The starting design is a minibinder of 81 residues that lies against ribonuclease Z from Megamonas, pairing its strands with the target's backbone. All structures and binding outcomes here come from computation, not from measurement.

Target sequence: MKLTVLLDNNTYIDQYFFGEPGLSYLLETDTEKILFDTGYSGIYLKNAKLMHVDLSNITHLIISHGHSDHTGGITHLLNYGLKNVQFIAHPNCFDKKRKNGKDIGSSVKPEDLESYFSLNLTKKPYWINENLVFLGEIPTIFDFERVPVGERWIDDKWVPDVNIDDSALAYKTDNGIFIITACSHSGICNIVEYAKKICNDEQILGIIGGFHLLKNDAKLQKTIEYLAKQNIPTLYPAHCVCLEAKIEMSKRLNIKEVATNFKLTI

Starting binder: SLIHVVIPGGKLKLAEEDGEFEPQSFPPPPNAQVNLAFDEDEDRYLVQVFQRTEKGIKALKQFVVEEKDGKLVLVPLPPLN

In silico complex, binder last:
């Protein structure tokens, strides 16, 4: 499977691609062309054009969770003449969300998407092919990771949002599991344990994405301790892993830098 | 070198020769990267330049993004420790 980062917060010097708060991946197999998240704006489409990547023939659009920096680019895609595209997300992806009084939720609703996509809103694992699974709702095993980010609207009130709608992709190979995540609001340690269960494999080959590690604190140290015990050959932190966290991780873990136009064959 | 970064409400370019960099500070070395981060404690964006070395990740420069006269500007900060 080929992976291309169409958009990340981070950029390479002298490549002239755009960075913005958000994340978007292109995943290509022999039979699927998958767009995973869409960034904050239409910038991922500008980057795709600069990369000579055609997104009009995608087979799947997958959303990791219902924050605006992952869903914001959906509206910019709707005029591409998409045909036979499956949309995959957690059903609570469309809940109203705010942080510090500001809307941080998806601007699109299922009603806006039904004429463009075949909707597959699921809490359960869904196998896209024999190797690639959308994990669905991530169970909490490690409480220290499940910290609220903003609020969601439920039962006519705002409650702390533990991001129940957060999910990730797992790619099962003969040699282990490669995890593709966005923000890991459900917790990267929780995602790893669930991926092992769903894929029936204990070996993690790599993880790409954000881990929501924004400072050098107890959450970071517990996360590093867990990941070190997993014997993961390479980690690819992106988006919501701050520079201080990357520096601290690099002391005990093998990490590689991710930015817009990063490419990987899994 | 020009770097294209988009922040909500505007587009920001970071250029070595056009910017607030000191004349002796560079072009960035090969494989240098720009990290766009949000500082939740200060409610502001940071632009950080860093490089992979044999000993790990080395921070080279950092800036805060500020609004001045309706425009986004980079203001230098001390390097990371």
């Amino acid at each position: 499977m080929k992976l291309t980062v169409l958009l990340d917060n981070n950029t390479y010097i002298d490549q002239y691609f755009f960075g913005e708060p958000g994340l978007s991946y292109l995943l290509e197999t022999d039979t699927e062309k998958i767009l995973f998240d869409t960034g904050y704006s239409g910038i991922y489409l500008k980057n795709a054009k600069l990369m000579h990547v055609d997104l009009s023939n995608i087979t799947h659009l997958i959303i990791s969770h219902g924050h605006s920096d992952h869903t914001g680019g959906i509206t910019h895609l709707l005029n591409y003449g998409l045909k036979n595209v499956q949309f995959i997300a957690h059903p609570n992806c469309f809940d109203k969300k705010r942080k510090n009084g500001k809307d941080i939720g998806s601007s699109v609703k299922p009603e806006d998407l039904e004429s463009y996509f075949s909707l597959n809103l699921t809490k359960k694992p869904y196998w896209i092919n024999e190797n690639l699974v959308f994990l669905g709702e991530i169970p909490t095993i490690f409480d220290f990771e499940r910290v609220p980010v903003g609020e969601r609207w439920i039962d006519d009130k705002w409650v702390p949002d533990v991001n129940i709608d957060d999910s990730a992709l797992a790619y099962k190979t003969d040699n282990g599991i490669f995890i593709i995540t966005a923000c890991s609001h459900s917790g990267i340690c929780n995602i790893v344990e669930y991926a092992k269960k769903i894929c029936n494999d204990e070996q993690i080959l790599g993880i790409i994405g954000g881990f929501h590690l924004l400072k050098n604190d107890a959450k970071l140290q517990k996360t590093i301790e867990y990941l070190a015990k997993q014997n993961i050959p390479t980690l690819y932190p992106a988006h919501c892993v701050c520079l201080e966290a990357k520096i601290e991780m690099s002391k005990r873990l093998n990490i590689k830098e991710v930015a817009t136009n990063f490419k990987l064959t899994i | 070198s020009l770097i294209h970064v988009v922040i909500p409400g505007g587009k920001l370019k970071l250029a070595e020769e056009d910017g607030e960099f000191e004349p002796q500070s560079f072009p960035p070395p090969p494989n240098a990267q720009v990290n766009l981060a949000f500082d939740e404690d200060e409610d502001r964006y940071l632009v950080q330049v860093f490089q992979r070395t044999e000993k790990g990740i080395k921070a080279l420069k950092q800036f805060v993004v500020e609004e001045k006269d309706g425009k986004l500007v980079l203001v230098p900060l001390p390097p990371l420790n």

The binder's first strand hydrogen-bonds to target Gly19, and binder residues 32 to 36 run alongside target Asn9 to Ile13. Binder Phe50, Arg52 and Ile57 cover a patch around target Leu243, Ile247 and Glu257, while binder Glu40 forms a salt bridge with target Lys99. Each trial makes replacements in the binder and is compared with the reference, the best design so far.

Does H4Q weaken or strengthen binding? Neither: predicted binding is steady, and His4 stays. In the first strand, glutamine rests on target Phe18 and keeps the backbone hydrogen bond to target Gly19, just as histidine does. The ring seems dispensable in this pose.

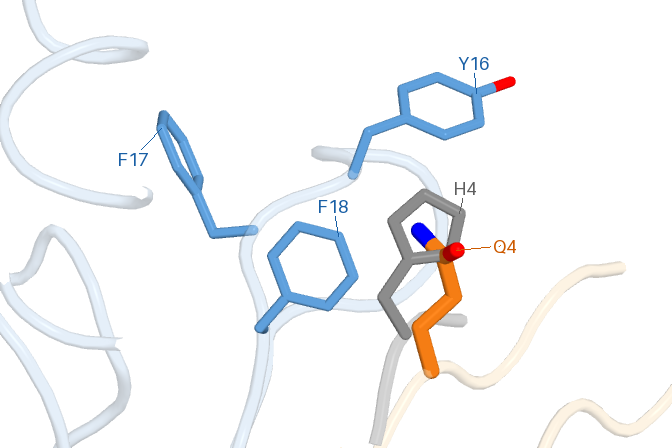
H4Q near target Tyr16, Phe17 and Phe18, with the old side chain gray, the new one orange and target residues blue. Dashes in these pictures mark polar contacts in a single prediction; the text goes by what most predictions agree on, which may be fewer bonds.

Could L36F give the target a stronger partner? No, the prediction is an equivalent one, so Leu36 remains. Both hydrophobic side chains in the third strand lie against target Glu20 and Pro21. Phenylalanine keeps the hydrogen bond to target Asn9 but loses the packing there, and binder His4 loses its backbone bond. The extra bulk brings no evident gain.

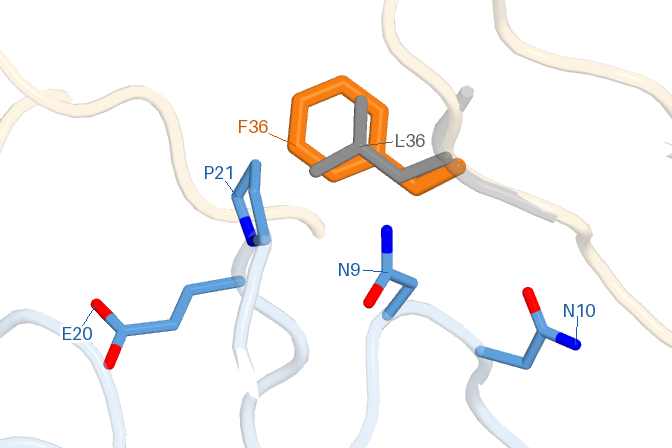
L36F beside target Asn9, Glu20 and Pro21.

Would K11R hurt the binder's grip? No, binding is expected to hold, and the reference is unchanged. Neither positive side chain makes lasting target contact from the second strand. The pose shifts, with binder His4 trading its bond to target Gly19 for one to Glu20, apparently an even exchange.

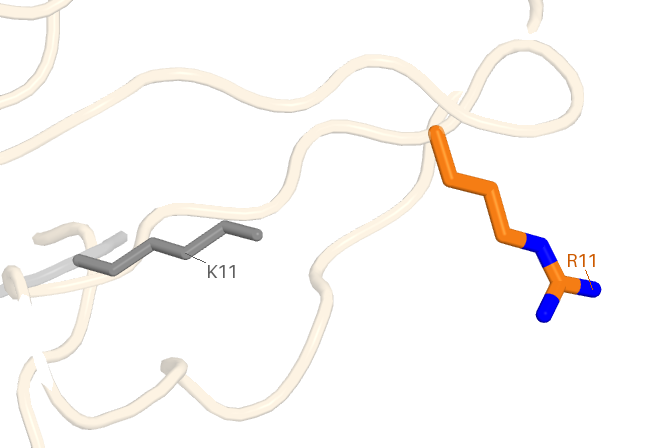
K11R, with the old binder laid onto the new pose and no target residue close enough to draw.

Does Q33I make the association less stable? No, the modelled association becomes more stable, and this variant becomes the reference. In the third strand, isoleucine keeps glutamine's contacts with target Tyr12 and Glu257 and adds Asn10. Its branched, hydrophobic side chain favors strands and probably fits more snugly against the tyrosine. Neighboring binder Ala32 also settles against target Ile13.

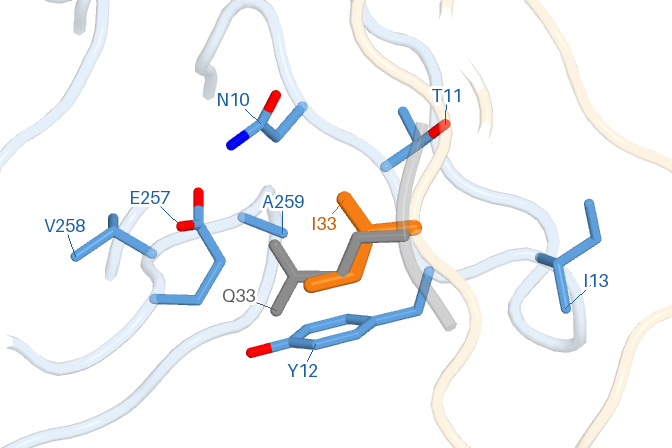
Q33I among target Asn10, Tyr12, Ile13 and Glu257.

What is the expected effect of V34A/E40I/F50D? Binding is expected to fall sharply, and the variant is dropped. No reliable pose emerges, so only the old contacts offer clues. Alanine shortens the side chain against target Ile13, isoleucine cannot form the salt bridge to target Lys99, and aspartate puts negative charge beside target Leu243 and Glu257. Any of these could contribute.

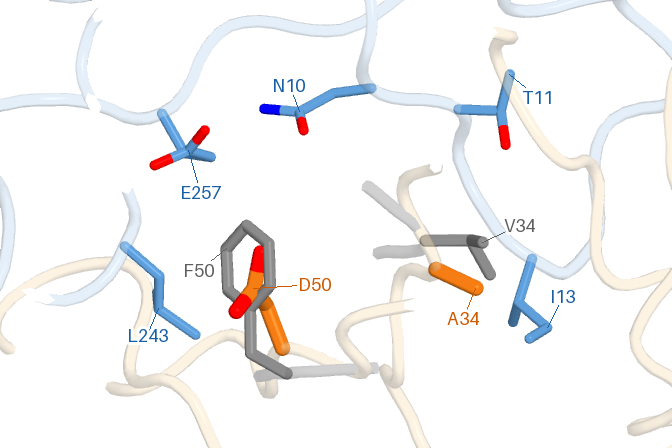
F50D and V34A laid onto the earlier pose, near target Thr11, Ile13, Leu243 and Glu257.

Does S1A/Q48V/F50N/R52M strengthen or weaken binding? It weakens predicted binding, so the reference stands. Binder Ala1 touches target Asp14 without serine's hydrogen bond, and Val48 still meets target Leu243. Binder Asn50 hydrogen-bonds to target Glu257 but offers less nonpolar surface than phenylalanine, while Met52 loses arginine's bond to the backbone of target Ile255. The new polar contact seemingly fails to cover these losses.

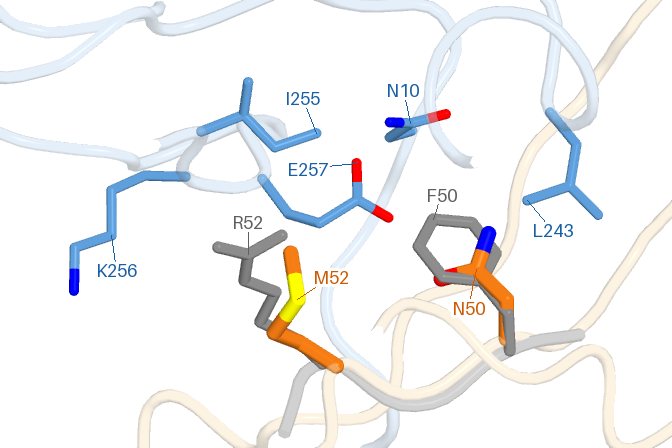
F50N and R52M near target Leu243, Ile255 and Glu257.

Does L2I offer the target a stronger partner? No, a comparable one is predicted, and Leu2 stays. Leucine leans on target Tyr16 from the first strand, whereas isoleucine finds no lasting contact. That packing appears to contribute little.

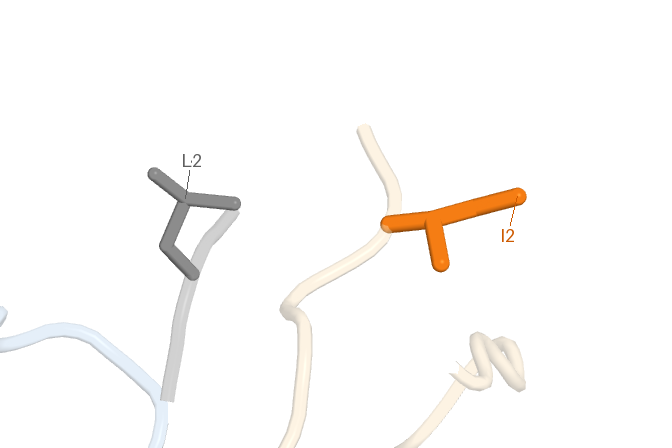
L2I, with the old binder laid onto the new pose and no target residue within drawing range.

Would P29A/E40V/Q48N/I57R hurt the grip? Yes, predicted binding is far weaker, and the set is discarded. The model finds no dependable pose. Binder Pro29 has no steady contact to lose, but valine removes the charge facing target Lys99, and asparagine shortens the reach toward target Leu243. Arginine replaces a fifth-strand isoleucine resting on target Lys246 and Ile247, where positive charge may be unwelcome.

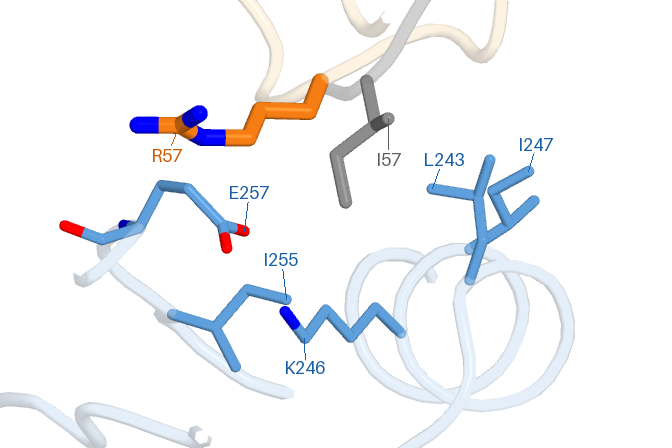
I57R laid onto the earlier pose, near target Leu243, Lys246 and Ile247.

Does L2K/P8L/A32I/L36Q destabilize the association? Yes, it is predicted to be much less stable, with no trustworthy pose, and none of the replacements is kept. Lysine and glutamine put polar groups where leucines meet target Tyr16 and Pro21. Binder Pro8, against target Pro21 and Tyr40, loses its rigid ring, and isoleucine may crowd the backbone pairing with target Ile13. Their separate effects are unknown.

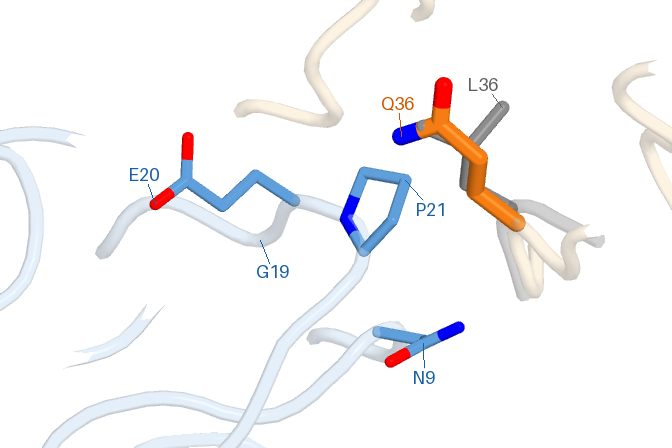
L36Q beside target Asn9, Glu20 and Pro21.

What should A32G do to binding? It is expected to have no effect, so Ala32 remains. Glycine in this loop keeps the backbone hydrogen bond to target Ile13 but loses the methyl group's packing. Binder Pro29 now touches Ile13 and may compensate.

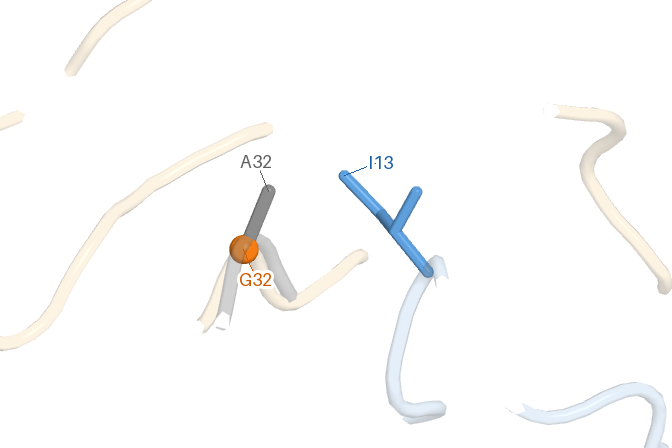
A32G beside target Ile13.

Does I3A/I7D/E22Q/A37E weaken or strengthen binding? It greatly strengthens predicted binding, making this the new reference. None of the old side chains holds a steady contact in the outgoing reference. The pose now shifts: binder Ala3 meets Ile43 in a target helix, and binder His4 gains packing and a hydrogen bond with target Thr11. Binder Asp7 grazes target Tyr16, Glu37 brushes target Asn9, Pro21 and Cys242, and Gln22 stays clear. A reseated first strand may explain the gain, though no single replacement can be credited.

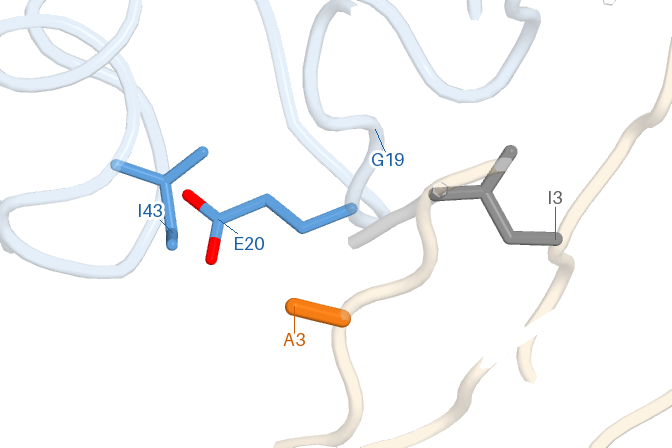
I3A near target Gly19, Glu20 and Ile43, with the old binder laid onto the new pose.

Could L2D/A3V/H4N/V34N make a stronger partner? No, a far weaker one is predicted, and it is set aside. Binder Asn4 loses histidine's bonds to target Thr11 and Gly19, Val3 leaves target Ile43, and Asp2 only skims target Tyr40. Binder Asn34 keeps its backbone pairing with target Thr11 and adds a hydrogen bond, but the pose shifts and binder Val5 leaves target Tyr16 and Phe18. Dislodging the first strand is the likely cost.

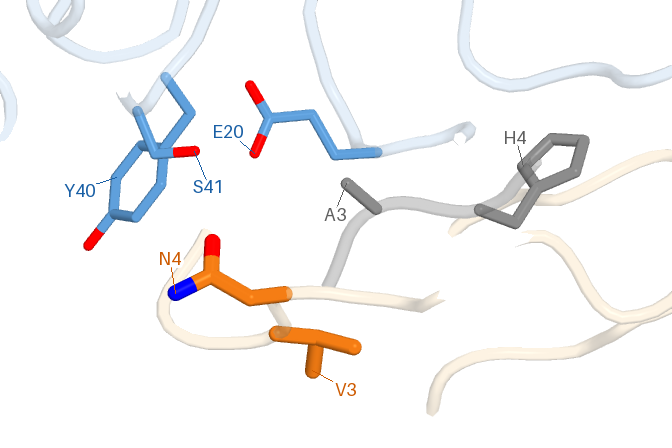
H4N and A3V near target Glu20, Tyr40 and Ser41, with the old binder laid onto the new pose.

Would D43E/Y45L/F50V loosen the grip? Yes, modelled binding weakens greatly, and the reference holds. All of these lie in the fourth strand. Glutamate keeps aspartate's charge yet loses the salt bridge to target Lys102, suggesting that length matters. Leucine gives up tyrosine's light touch on target Pro21, and valine retains target Leu243 but no longer reaches Asn10 or Glu257.

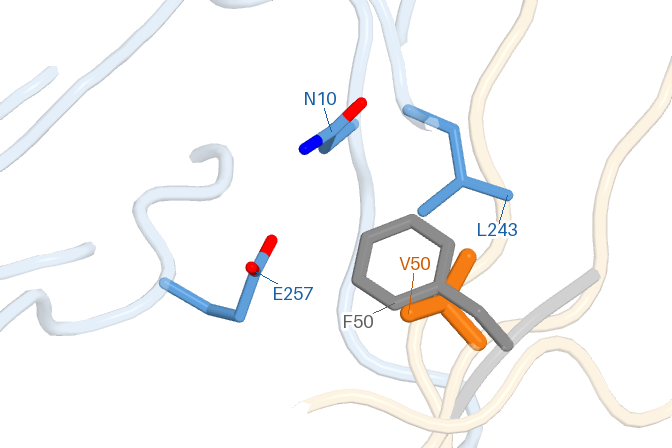
F50V near target Asn10, Leu243 and Glu257.

Does L2D/H4Y/L36D/E37L make the association less stable? Yes, much less so in the prediction, which yields no convincing pose, and the variant is dropped. Binder positions 2 and 37 have only glancing contacts to lose. Tyrosine may be too large for histidine's place by target Thr11 and Gly19, and aspartate brings charge where leucine covers target Pro21, near acidic Glu20.

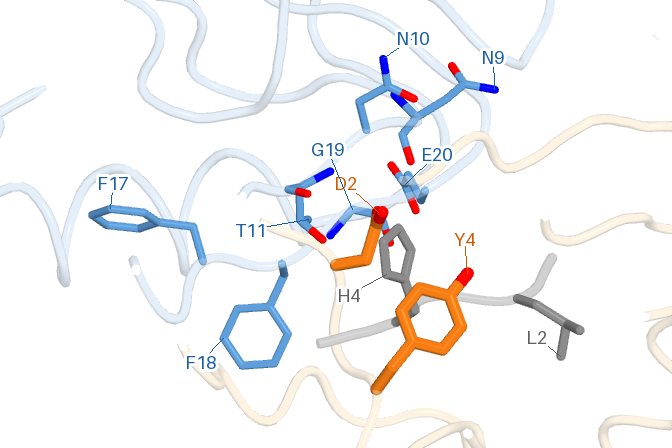
H4Y and L2D laid onto the earlier pose, near target Thr11, Phe18, Gly19 and Glu20.

What effect is expected from P30L/L36I/E40R/Y45L? Binding is expected to diminish greatly, so nothing carries forward. Binder Ile36 loses leucine's hydrogen bonds to target Asn9 and its packing on Pro21, perhaps because it branches closer to the backbone. Binder Arg40 turns the salt bridge with target Lys99 into a meeting of like charges. The new leucines at 30 and 45 lose faint contacts with target Ile13 and Pro21.

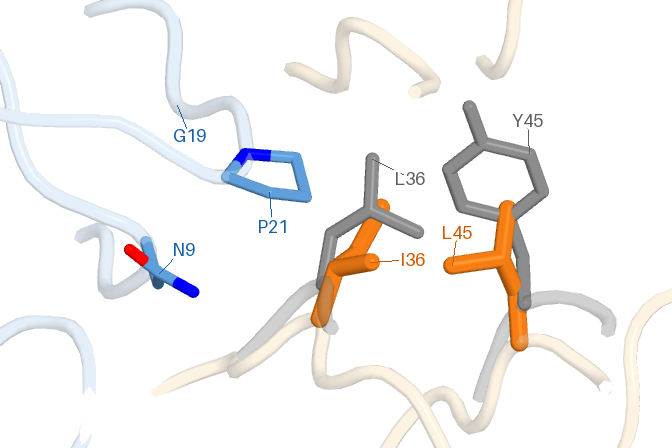
L36I and Y45L near target Asn9, Gly19 and Pro21.

Does S1G strengthen or weaken binding? Neither: the computed result is about the same, and the reference stays. Serine at the binder's tip rests on target Tyr40, which glycine only grazes. This contact seems expendable.

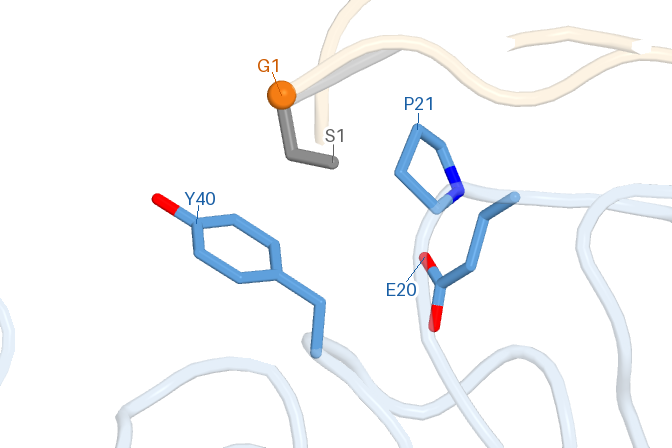
S1G near target Glu20, Pro21 and Tyr40.

Does S1G/F26Y/K61D give the target a stronger partner? Yes, a stronger one is predicted, and it becomes the reference. Binder Gly1 again grazes target Tyr40. Loop position 26 and fifth-strand position 61 make no steady target contact before or after. Since S1G alone is neutral, the gain presumably involves F26Y, K61D or the combination, but the contacts do not explain it.

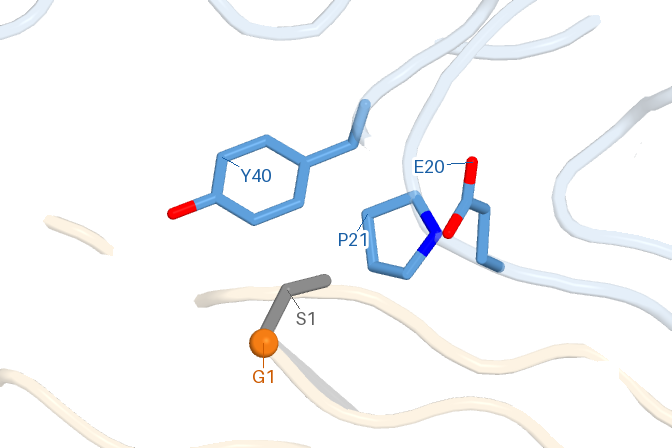
S1G in the S1G/F26Y/K61D variant, near target Glu20, Pro21 and Tyr40.

That design is the best overall, with a confidently modelled interface and far better predicted binding than the start. It carries Q33I, I3A/I7D/E22Q/A37E and S1G/F26Y/K61D.

Final binder: GLAHVVDPGGKLKLAEEDGEFQPQSYPPPPNAIVNLEFDEDEDRYLVQVFQRTEKGIKALDQFVVEEKDGKLVLVPLPPLN

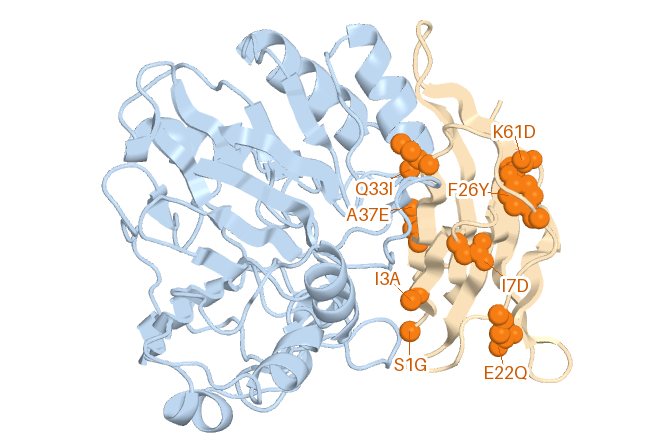
The final complex, with the target pale blue, the binder pale orange and side chains that differ from the start as orange spheres.

The predictions favor a binder whose residues 32, 34 and 36 pair with the backbone of target Ile13, Thr11 and Asn9. They favor isoleucine at 33 against target Tyr12, the only gain traced to a single replacement, and leucine or phenylalanine at 36 over target Pro21. In the final pose, small Ala3 meets target Ile43, and His4 bonds to target Thr11 and Gly19. Binder Phe50 and Ile57 supply nonpolar cover for target Leu243 and Ile247, with Arg52 bonding to target Ile255 and Glu257. Acidic binder residues Glu40 and Asp43 face target Lys99 and Lys102.

Conservative changes at binder positions 1, 2, 11 and 32 appear tolerated. The predictions argue against shrinking Phe50, removing the negative charge at 40, charging position 57, or placing polar or beta-branched side chains at 36, though each warning rests on replacements made in combination.